Designing a Binder for a BTB Domain: Questions at a Mixed Surface

How does a small protein hold a surface that is greasy in one place and charged in the next? That is the problem at this site. The side chains of Phe68, Leu71, Ile72 and Met77 offer an oily patch, which rewards burial away from water. Beside it lie Thr74 and Thr75, and further out come Lys88, Asp89, Asp119 and Lys122, where both signs of charge sit close together. A binder has to satisfy both kinds of neighbor at once.

The target is a BTB domain-containing protein from Amniota. The structures and the outcomes discussed here are all computed, and none has been measured.

Target sequence: MAASGAEKSSKKKTEKKLAAREEAKLLAGFMGVMNNIRKEKTLCDVIFMVQERKIPAHRVVLAAASHFFNLIFTTNMFESKSFEVELKDAEPDIIEQLVEFAYTPRISVNSDNVQSLLDAAKQYQIEPVKKMCVDFLKEQVDASNCLGTSESEEVGLKLNIQKMKIMASGPITS

The binder is an 82-residue minibinder that meets the target through two helices, called here the first and the second.

Starting design: NIIMEIIKAIEIEIEEVEKKLRRTRQMIEMVKEKLEESKDEVDREKLKELLRILEGNEEELEEEIEELKEFIKDLRRIYKKQ

This is the structural model for those sequences.
């Protein structure tokens, strides 16, 4: 009965992998139901006011995804009973994408939105989105591999962000 | 002139970043006032971390303004050499 210790160890590792996959499926299912509840605008306890758009959501999900909102909501910074939180400097489409990310962890990063997503992810402390944006920008910059360090990468990234902002502001012609 | 139009666009962006900076500073002051009133140690530690985050955001906005202003100086030098 003790002759197959290696067999028992391998079988136990396989059983752990299957259990982890089942747990991940259950968690994804819970978040999917929560996202459907959000889209039906039920049980929401916050409404982001972003320019003219109202974006209802659940504080607990936002706090889980954003350390900034975790601190805001748990320290009662607003003390108001109002569900409405105004985000004066925010772009509505960007906030909606971040809220969707909080429920699904899916977000599409592209050259049109990467700057705005990175700025918002830094402000709201949403580390996975920051990483996605930085990774996207690194792929757009041919020289990124030449820098070699995280300090060098951040400096090069800031320079490329400035160049992208300038190019997006209007034509620069020769 | 195209250089002058680019400078004007950058000046508008500086104004938008300055608005964000003022709002960030207002929230910093709100957190500092809450810290003076708070006696619960868990709340105080959260408020201190929120303050650290906001002060980091403030520094990044200040750096962005300085970089944009430096870029305007470079563009003005190019314009004067024409």
């Amino acid at each position: 009965m003790a002759a197959s210790g290696a067999e028992k160890s391998s079988k136990k590792k396989t059983e752990k992998k299957l259990a982890a996959r089942e747990e991940a499926k259950l968690l994804a299912g819970f978040m999917g139901v929560m996202n459907n509840i959000r889209k039906e605008k039920t049980l929401c306890d916050v409404i982001f006011m972003v320019q003219e758009r109202k974006i209802p959501a659940h504080r607990v999900v936002l706090a889980a995804a954003s350390h900034f909102f975790n601190l805001i909501f748990t320290t009662n910074m607003f003390e108001s009973k109002s569900f409405e939180v105004e985000l004066k400097d925010a772009e509505p489409d960007i906030i909606e994408q971040l809220v969707e990310f909080a429920y699904t962890p899916r977000i599409s990063v592209n050259s049109d939105n990467v700057q705005s997503l990175l700025d918002a992810a830094k402000q709201y402390q949403i580390e996975p989105v920051k990483k996605m944006c930085v990774d996207f920008l690194k792929e757009q910059v041919d020289a990124s591999n030449c820098l070699g360090t995280s300090e060098s990468e951040e400096v090069g990234l800031k320079l490329n962000i400035q160049k992208m902002k300038i190019m997006a502001s209007g034509p620069i012609t020769s | 002139n195209i250089i002058m139009e680019i400078i004007k666009a950058i000046e508008i962006e500086i104004e938008e970043v300055e608005k964000k900076l003022r709002r960030t500073r207002q929230m910093i002051e709100m957190v500092k006032e809450k810290l003076e009133e708070s006696k619960d140690e868990v709340d105080r530690e959260k408020l201190k971390e929120l303050l650290r985050i906001l002060e980091g955001n403030e520094e990044e906005l200040e750096e962005e303004i300085e970089e944009l202003k430096e870029f305007i100086k470079d563009l003005r030098r190019i314009y004067k050499k024409q």

Each variant is compared with the current lead, and replaces it only if it is predicted to do better.

What happens when charge is trimmed from both helices: Arg23 to Asn on the first, with Glu60 to Asn, Glu64 to Gln and Asp74 to Gln on the second?

Prediction: the variant outperforms the starting design in silico, and all four mutations carry forward. The binder's Arg23 pairs with target Asp89 but also crowds target Lys88, a like charge. Asn23 still touches Lys88 and hydrogen-bonds to Asp89, so relief of that repulsion may help. Gln64 gives up a salt bridge to target Lys165, Asn60 stays at the edge of Lys122, and residue 74 touches nothing before or after. Binder Lys19 now pairs with Asp89. The four mutations are not separated.

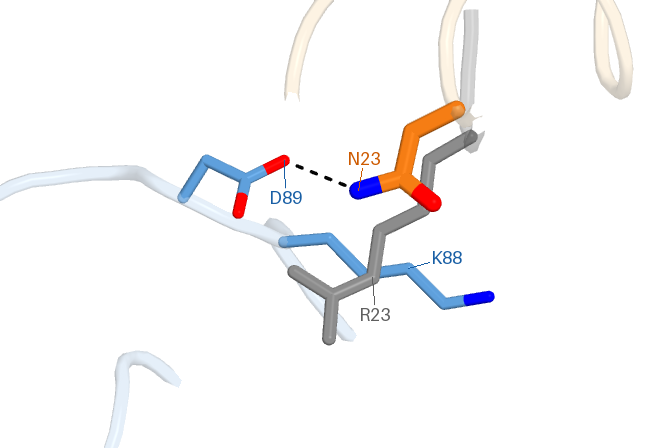
Arg23 to Asn on the binder, with the old side chain in gray, the new one in orange and target residues Lys88 and Asp89 in blue. The close-ups each come from a single predicted structure, whose polar contacts are dashed; some don't hold up in repeat predictions, and the text doesn't count them.

Can the lead use more aromatic bulk, with Asn23 to Trp and Val31 to Phe on the first helix and Leu68 to Trp on the second?

Prediction: this variant is far less likely to bind, by the model, so the lead stands. Trp23 packs on target Lys88 and Gln123 but loses the hydrogen bond to Asp89. Phe31 trades target Met77 for Ile72, while Trp68 gains Met164 and Lys165. Binder Met30 also loses Met77. New contacts clearly do not guarantee a better prediction, and these do not show which mutation does the harm.

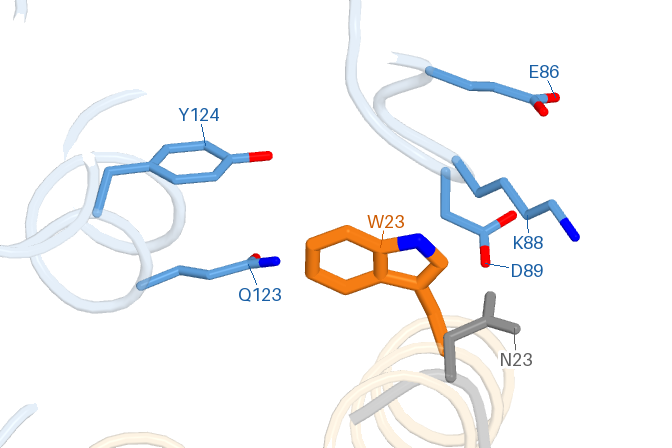
Asn23 to Trp, shown with target residues Glu86, Lys88, Asp89, Gln123 and Tyr124.

What if Glu5 becomes Phe and Lys19 becomes Tyr on the first helix, while Lys46 becomes Thr and Leu50 becomes Val on the second?

Prediction: the combination is computed to be strongly unfavorable, and the lead is kept. In the lead, Leu50 packs on target Phe68, Leu71, Ile72 and Met77. Lys46 covers Leu71, Thr74 and Thr75 and hydrogen-bonds to Thr74, and Lys19 pairs with Asp89. The model finds no placement for the variant that it trusts, so its new contacts cannot be read. Shorter side chains at 46 and 50 may leave the patch poorly covered, though the other two mutations may share the blame.

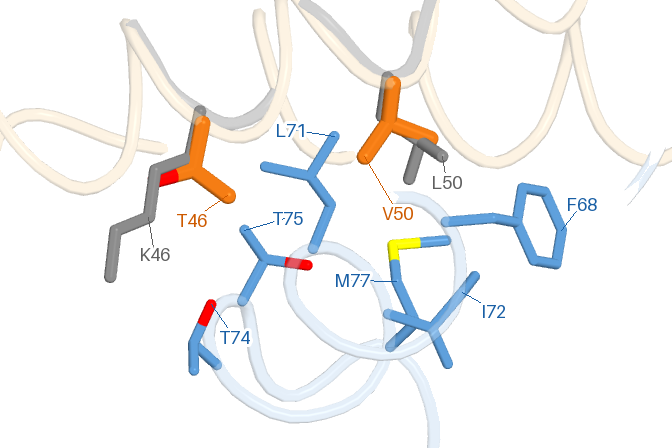
Leu50 to Val and Lys46 to Thr, with the variant laid onto the earlier design's pose beside target residues Phe68, Leu71, Ile72, Thr74, Thr75 and Met77.

Is a negative charge welcome on the first helix, with Asn23 to Asp alongside Glu5 to Gln?

Prediction: predicted binding is weaker, and Asn23 stays. Residue 5 has no steady target contact in either form. Asn23 touches Lys88 and hydrogen-bonds to Asp89, whereas Asp23 ends up close to Asp89 and the whole binder shifts. Repulsion between two negative charges is a likely reason.

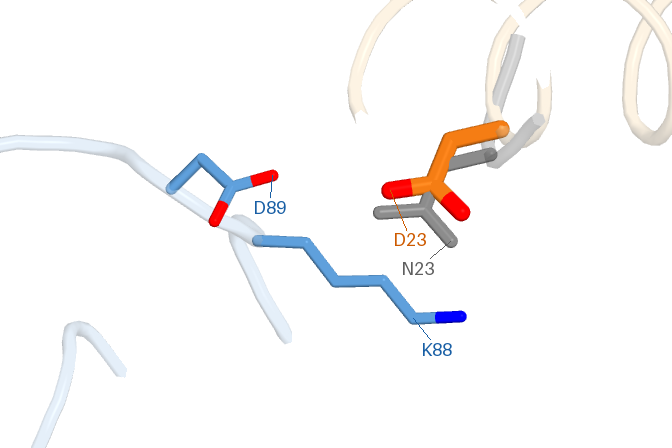
Asn23 to Asp, near target residues Lys88 and Asp89.

How much do small changes matter: Glu5 to Asp, Asn23 to Ser and Val31 to Ile on the first helix, and Ile72 to Val on the second?

Prediction: the variant underperforms in silico and is set aside. Yet Ser23 keeps both the Lys88 contact and the Asp89 hydrogen bond, and Ile31 still packs on target Met77. Binder residues 5 and 72 touch nothing steadily. Gln26 gains a hydrogen bond to Lys88 while Lys19 loses its salt bridge to Asp89. The contacts do not settle why the result is worse.

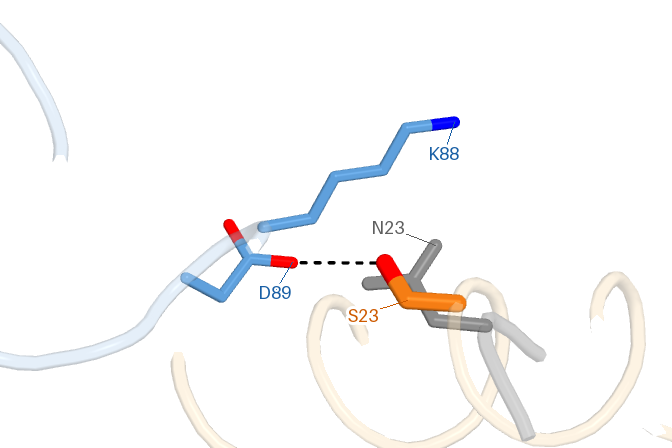
Asn23 to Ser, with target residues Lys88 and Asp89.

What follows from Ile12 to Val on the first helix, with Asp43 to Leu, Lys46 to Arg and Leu50 to Gln on the second?

Prediction: the mutations together are predicted to be very harmful, and none is kept. Gln50 holds on to target Leu71 and hydrogen-bonds to Gln125, but loses Phe68, Ile72 and Met77. Arg46 keeps Leu71 and loses both threonines. Leu43 only grazes Leu71 and Thr74, residue 12 makes no contact, and the binder adopts a different pose. A polar side chain at 50 probably suits the oily patch poorly.

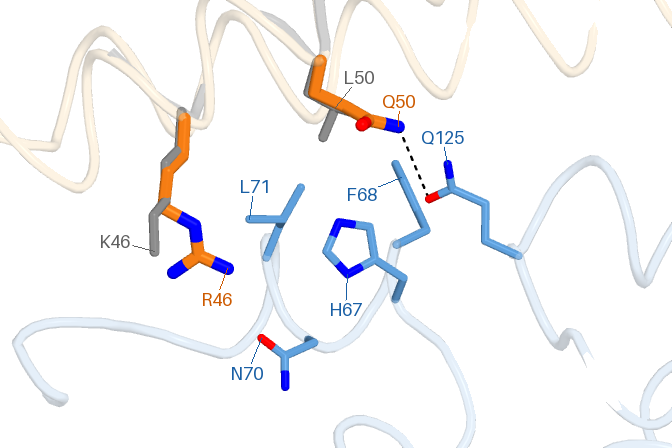
Leu50 to Gln and Lys46 to Arg, with the old binder laid onto the new pose near target residues His67, Phe68, Asn70, Leu71 and Gln125.

Suppose Leu50 is left alone and its neighbors change: Lys46 to Ser and Leu47 to Gln, plus Ile6 to Tyr on the first helix?

Prediction: the variant is less likely to bind, by the model, and the lead remains. Ser46 only brushes target Leu71 and Thr75, and its hydrogen bond to Thr74 is gone. Gln47 still packs on Thr75, as Leu47 does, and Tyr6 finds no steady partner. The pose shifts too. Serine's short side chain may simply cover less here, but the mutations are not tested apart.

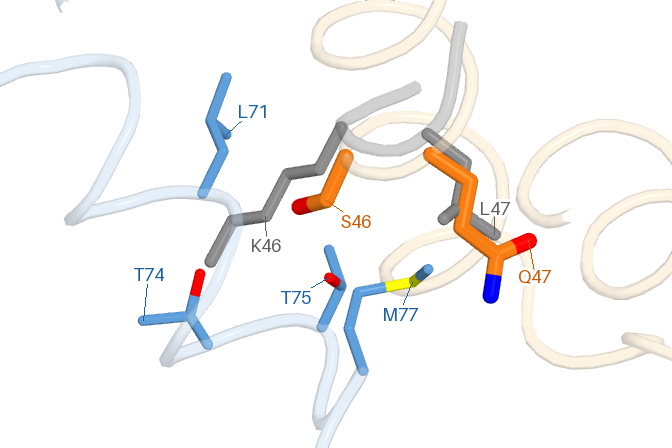
Lys46 to Ser and Leu47 to Gln, with target residues Leu71, Thr74, Thr75 and Met77.

Can the outer edge take a different greasy side chain, with Ile6 to Val on the first helix and Leu68 to Phe on the second?

Prediction: the pair is predicted to be harmless, with no clear gain, so the lead is unchanged. Neither original residue has a steady target contact. Val6 now packs on target Ala168 and Phe68 on Met164, but these added touches bring no visible advantage.

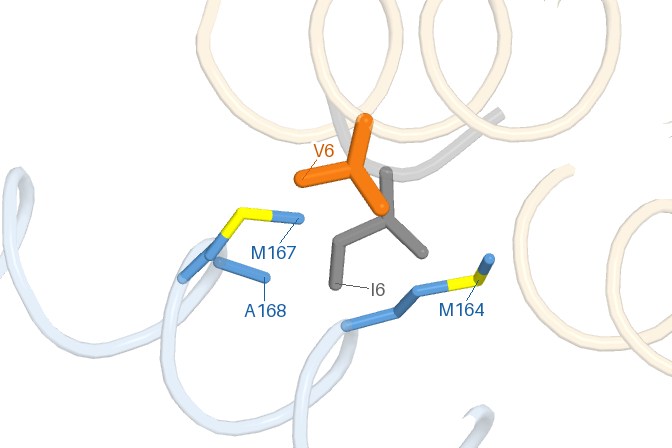
Ile6 to Val, near target residues Met164, Met167 and Ala168.

What do two changes on the second helix bring, Leu61 to Trp and Phe71 to Ile?

Prediction: predicted binding is stronger, and both mutations join the current lead. Trp61 packs on target Asp119, where Leu61 has no steady contact, and Ile71 lightly meets Ile161 and Lys165. As the pose shifts, binder Asn57 packs on Gln123 and Gln64 hydrogen-bonds to Asp119, while Lys19 loses its salt bridge to Asp89. The larger tryptophan may help by reaching a surface that leucine misses, but the two mutations are not separated.

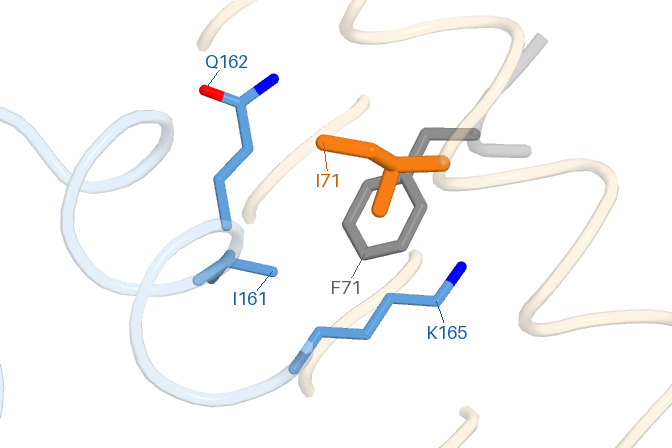
Phe71 to Ile, beside target residues Ile161, Gln162 and Lys165.

Would Glu13 to Lys on the first helix, with Leu50 to Ala, Asn60 to Lys and Leu68 to Lys on the second, suit this lead?

Prediction: the set is computed to be far less favorable than the lead, which stays. Ala50 still packs on target Phe68, Leu71 and Ile72 but loses Met77. Lys60 sits near Lys122, a like charge, and residues 13 and 68 make no steady contact. The pose shifts, costing Asn23 both its partners and Met30 its hold on Met77, even as Lys20 pairs with Asp119 and Arg22 with Asp89. Lost bulk at 50 and repulsion at 60 are both plausible causes.

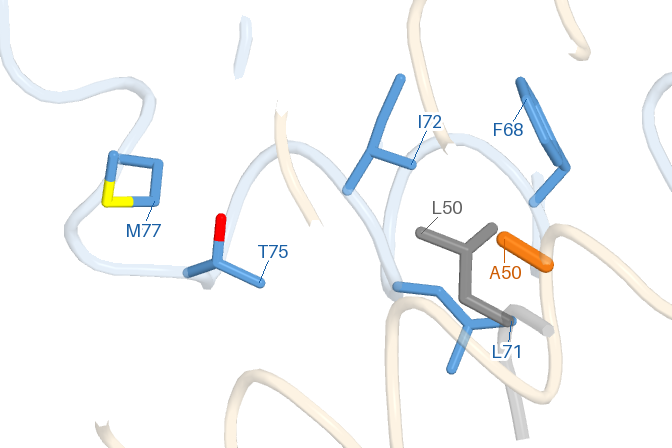
Leu50 to Ala, with target residues Phe68, Leu71, Ile72, Thr75 and Met77.

Does an aromatic ring do well at residue 54, in Leu54 to Tyr on the second helix, paired with Ile10 to His on the first?

Prediction: the variant performs about as well as the lead in silico, and is not adopted. Tyr54 packs on target Phe68 just as Leu54 does, and residue 10 has no steady contact. Glu49 gains target His67, while Met27 loses Phe68 and Asn57 loses its hydrogen bond to the backbone of Gln123. These gains and losses may roughly cancel.

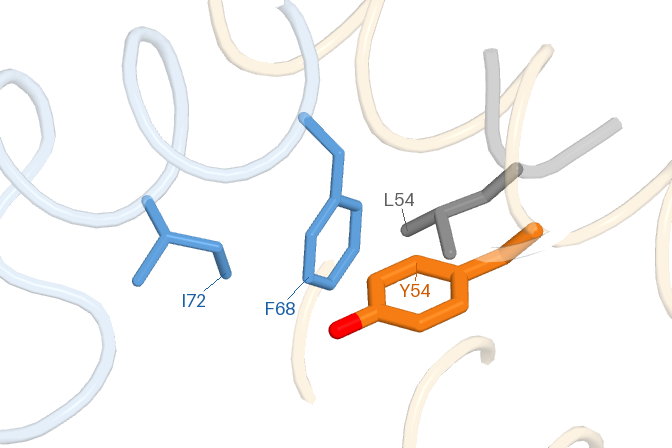
Leu54 to Tyr, near target residues Phe68 and Ile72.

What if Ile6 becomes Leu, Asn23 becomes Ser and Gln26 becomes Glu on the first helix, and Glu67 becomes Ala on the second?

Prediction: no real change is expected, and the lead holds. Ser23 keeps its hydrogen bond to target Asp89 but no longer packs on Lys88. Glu26 now forms a salt bridge with that lysine, opposite charges meeting, which may make up for the loss. Leu6 packs on Leu157, Ala67 grazes Ala168, and binder Met27 gains Phe78.

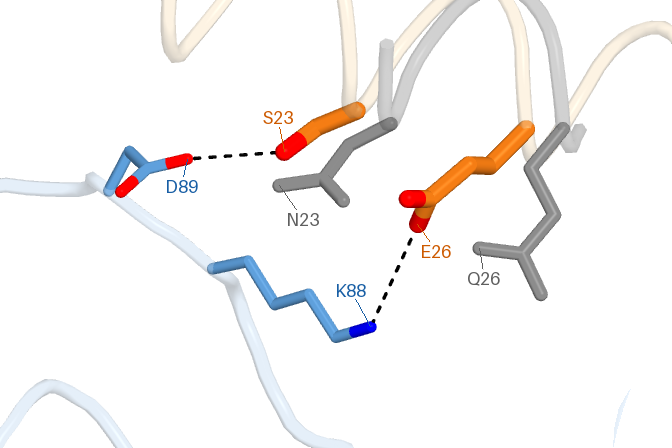
Asn23 to Ser and Gln26 to Glu, with target residues Lys88 and Asp89.

Could a larger ring fill the oily patch, with Leu50 to Tyr and Asp43 to Ser on the second helix, and Ala9 to Ile and Glu13 to Asp on the first?

Prediction: the variant falls far behind the lead in silico and is dropped. Tyr50 touches the same target residues as Leu50: Phe68, Leu71, Ile72 and Met77. Still, the pose shifts, and Met27 loses Phe68. Ser43 gives up a light touch on Thr74 and Thr75, Glu49 gains His67, and residues 9 and 13 make no steady contact. Tyrosine's extra size may fit badly, but the contact list alone does not explain so large a drop.

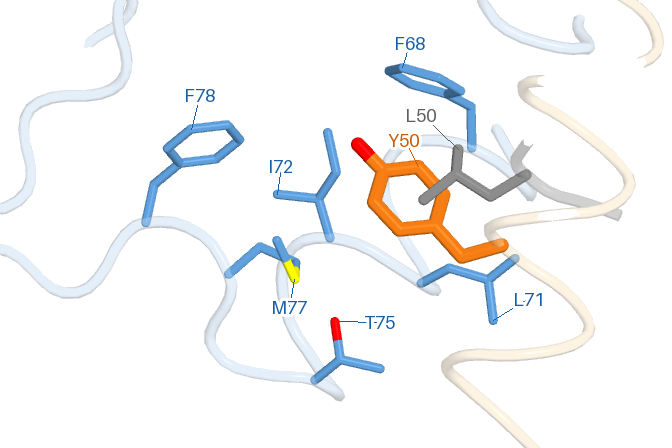
Leu50 to Tyr, among target residues Phe68, Leu71, Ile72, Thr75, Met77 and Phe78.

How does the first helix respond to Lys20 to His and Met30 to Tyr?

Prediction: the two mutations are predicted to be harmful together, so neither is kept. Tyr30 still packs on target Met77, as Met30 does, and His20 lies at the margin of Asp89, Asp119 and Gln123. The pose shifts: Met27 loses Phe68, Leu50 loses Ile72 and Asn57 loses Gln123. Lys34 gains a hydrogen bond from its own backbone to Asn76, and Asp43 packs on Thr75. Tyrosine's bulk may disturb the surrounding packing.

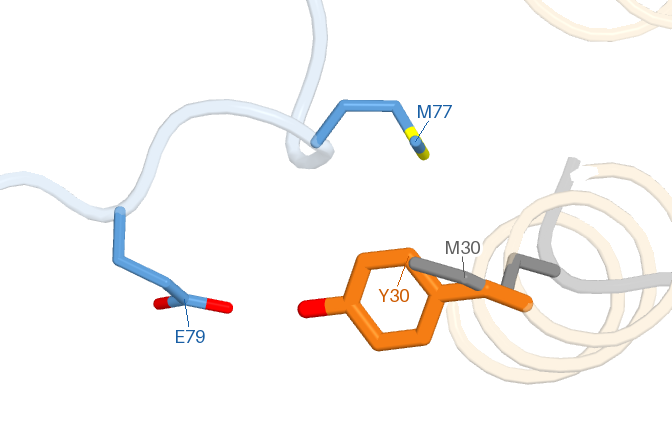
Met30 to Tyr, with target residues Met77 and Glu79.

What comes of Gln26 to Trp on the first helix with Asn60 to Gln, Leu68 to Glu and Ile71 to His on the second?

Prediction: predicted binding is weaker, and the lead is untouched. Trp26 only skims target Phe78 and Lys88, Gln60 stays at the edge of Lys122, and Glu68 has no steady contact. His71 loses the light touch that Ile71 has on Ile161 and Lys165. With a shifted pose, Asn23 and Gln64 lose their hydrogen bonds to Asp89 and Asp119, and Asn57 no longer packs on Gln123. No single mutation can be blamed.

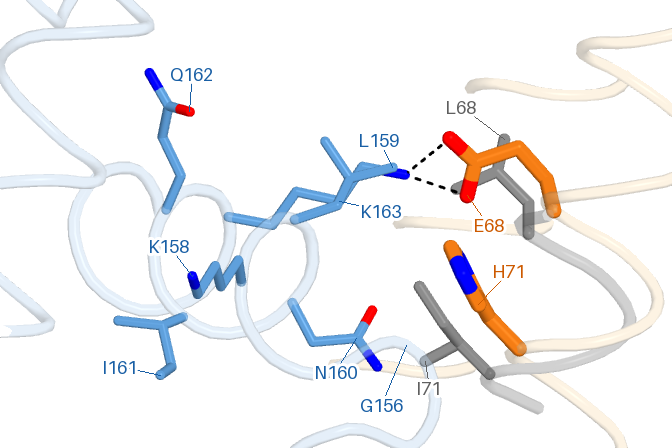
Ile71 to His and Leu68 to Glu, near target residues Gly156, Lys158, Leu159, Asn160, Ile161, Gln162 and Lys163.

Can the second helix carry a negative charge in its middle, with Leu50 to Glu, Lys46 to Arg and Leu68 to Asn?

Prediction: this variant is much less likely to bind, by the model, and the lead survives. Again no trustworthy placement emerges, so the new contacts stay unknown. What is at stake is Leu50's packing on target Phe68, Leu71, Ile72 and Met77, and Lys46's hold on Leu71, Thr74 and Thr75. A charged side chain is probably costly against so greasy a patch, though Arg46 and Asn68 may contribute.

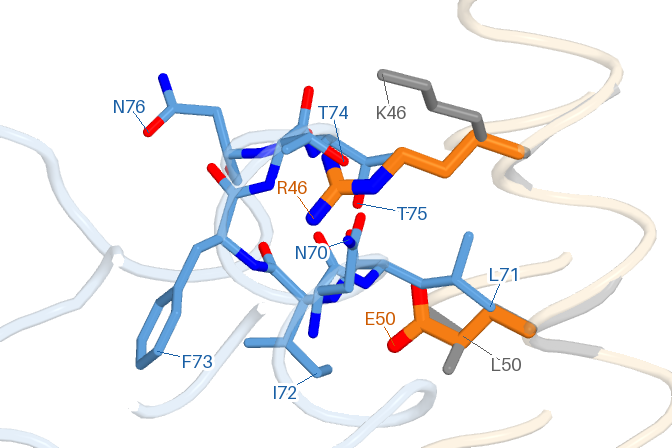
Leu50 to Glu and Lys46 to Arg, with the variant laid onto the earlier design's pose near target residues Asn70, Leu71, Ile72, Phe73, Thr74, Thr75 and Asn76.

And what of Val17 to Tyr, Asn23 to His and Lys34 to Arg, all on the first helix?

Prediction: the variant outperforms the lead in silico, and all three mutations are adopted. Tyr17 packs on target Asp119 and hydrogen-bonds to it, where Val17 has no steady contact. His23 keeps Lys88 but drops the hydrogen bond to Asp89. Arg34 still packs on Met77 and hydrogen-bonds to the backbone of Thr75 as well as Asn76. Lys20 gains the backbone of Asp89 and Ile71 gains Leu159, while Gln64 loses Asp119. New polar contacts may explain the gain, but they arrive together.

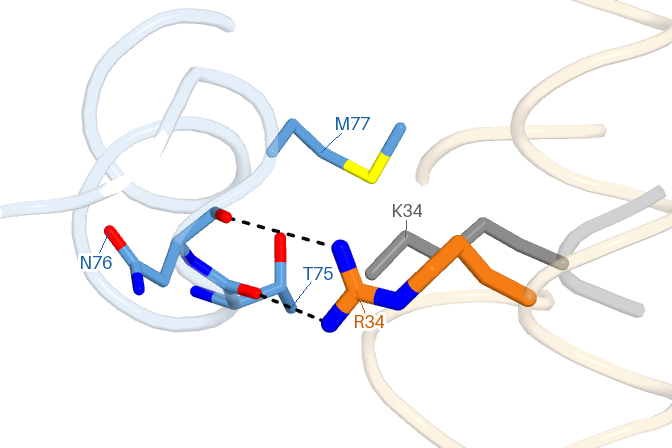
Lys34 to Arg, beside target residues Thr75, Asn76 and Met77.

This last variant is the best design overall, and is predicted to be far better than the starting one.

Final design: NIIMEIIKAIEIEIEEYEKKLRHTRQMIEMVKERLEESKDEVDREKLKELLRILEGNEENWEEQIEELKEIIKQLRRIYKKQ

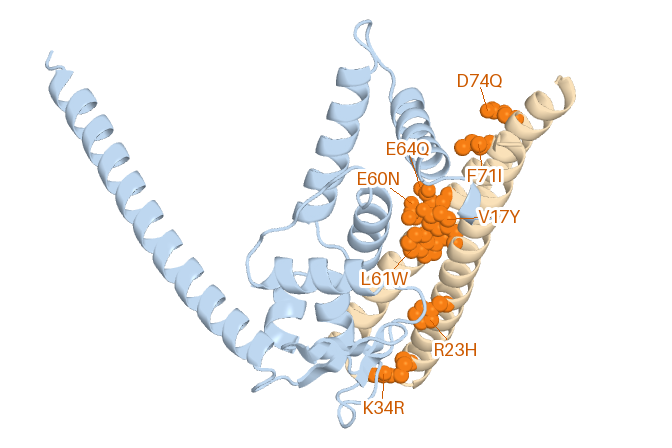
The whole final complex, with the target in pale blue, the binder in pale orange and the side chains that differ from the start as orange spheres.

What, then, does this target want from a binder? The predictions favor a greasy center, with leucine at binder position 50 against target Phe68, Leu71, Ile72 and Met77. Valine, alanine, glutamine, glutamate and tyrosine there all come with large predicted losses, though always beside other mutations. Lysine at 46 is the safest choice near Thr74 and Thr75, since threonine, serine and arginine appear only in weaker variants. Methionine at 30 and valine at 31 are also worth keeping against Met77, with the same caution.

At the charged rim, the predictions favor uncharged polar or aromatic side chains that can meet both signs. At position 23, asparagine and histidine appear in improved designs, serine gives mixed results, and aspartate is best avoided near Asp89. Tyrosine at 17 and tryptophan at 61 both reach Asp119, and arginine at 34 serves the backbone of Thr75 and Asn76; each comes from a helpful combination, not from a test of its own. Lysine at 60 is a risk beside Lys122. Positions 6 and 54 tolerate some greasy or aromatic swaps without clear benefit. Above all, a new contact at the edge is a poor bargain if it disturbs the center.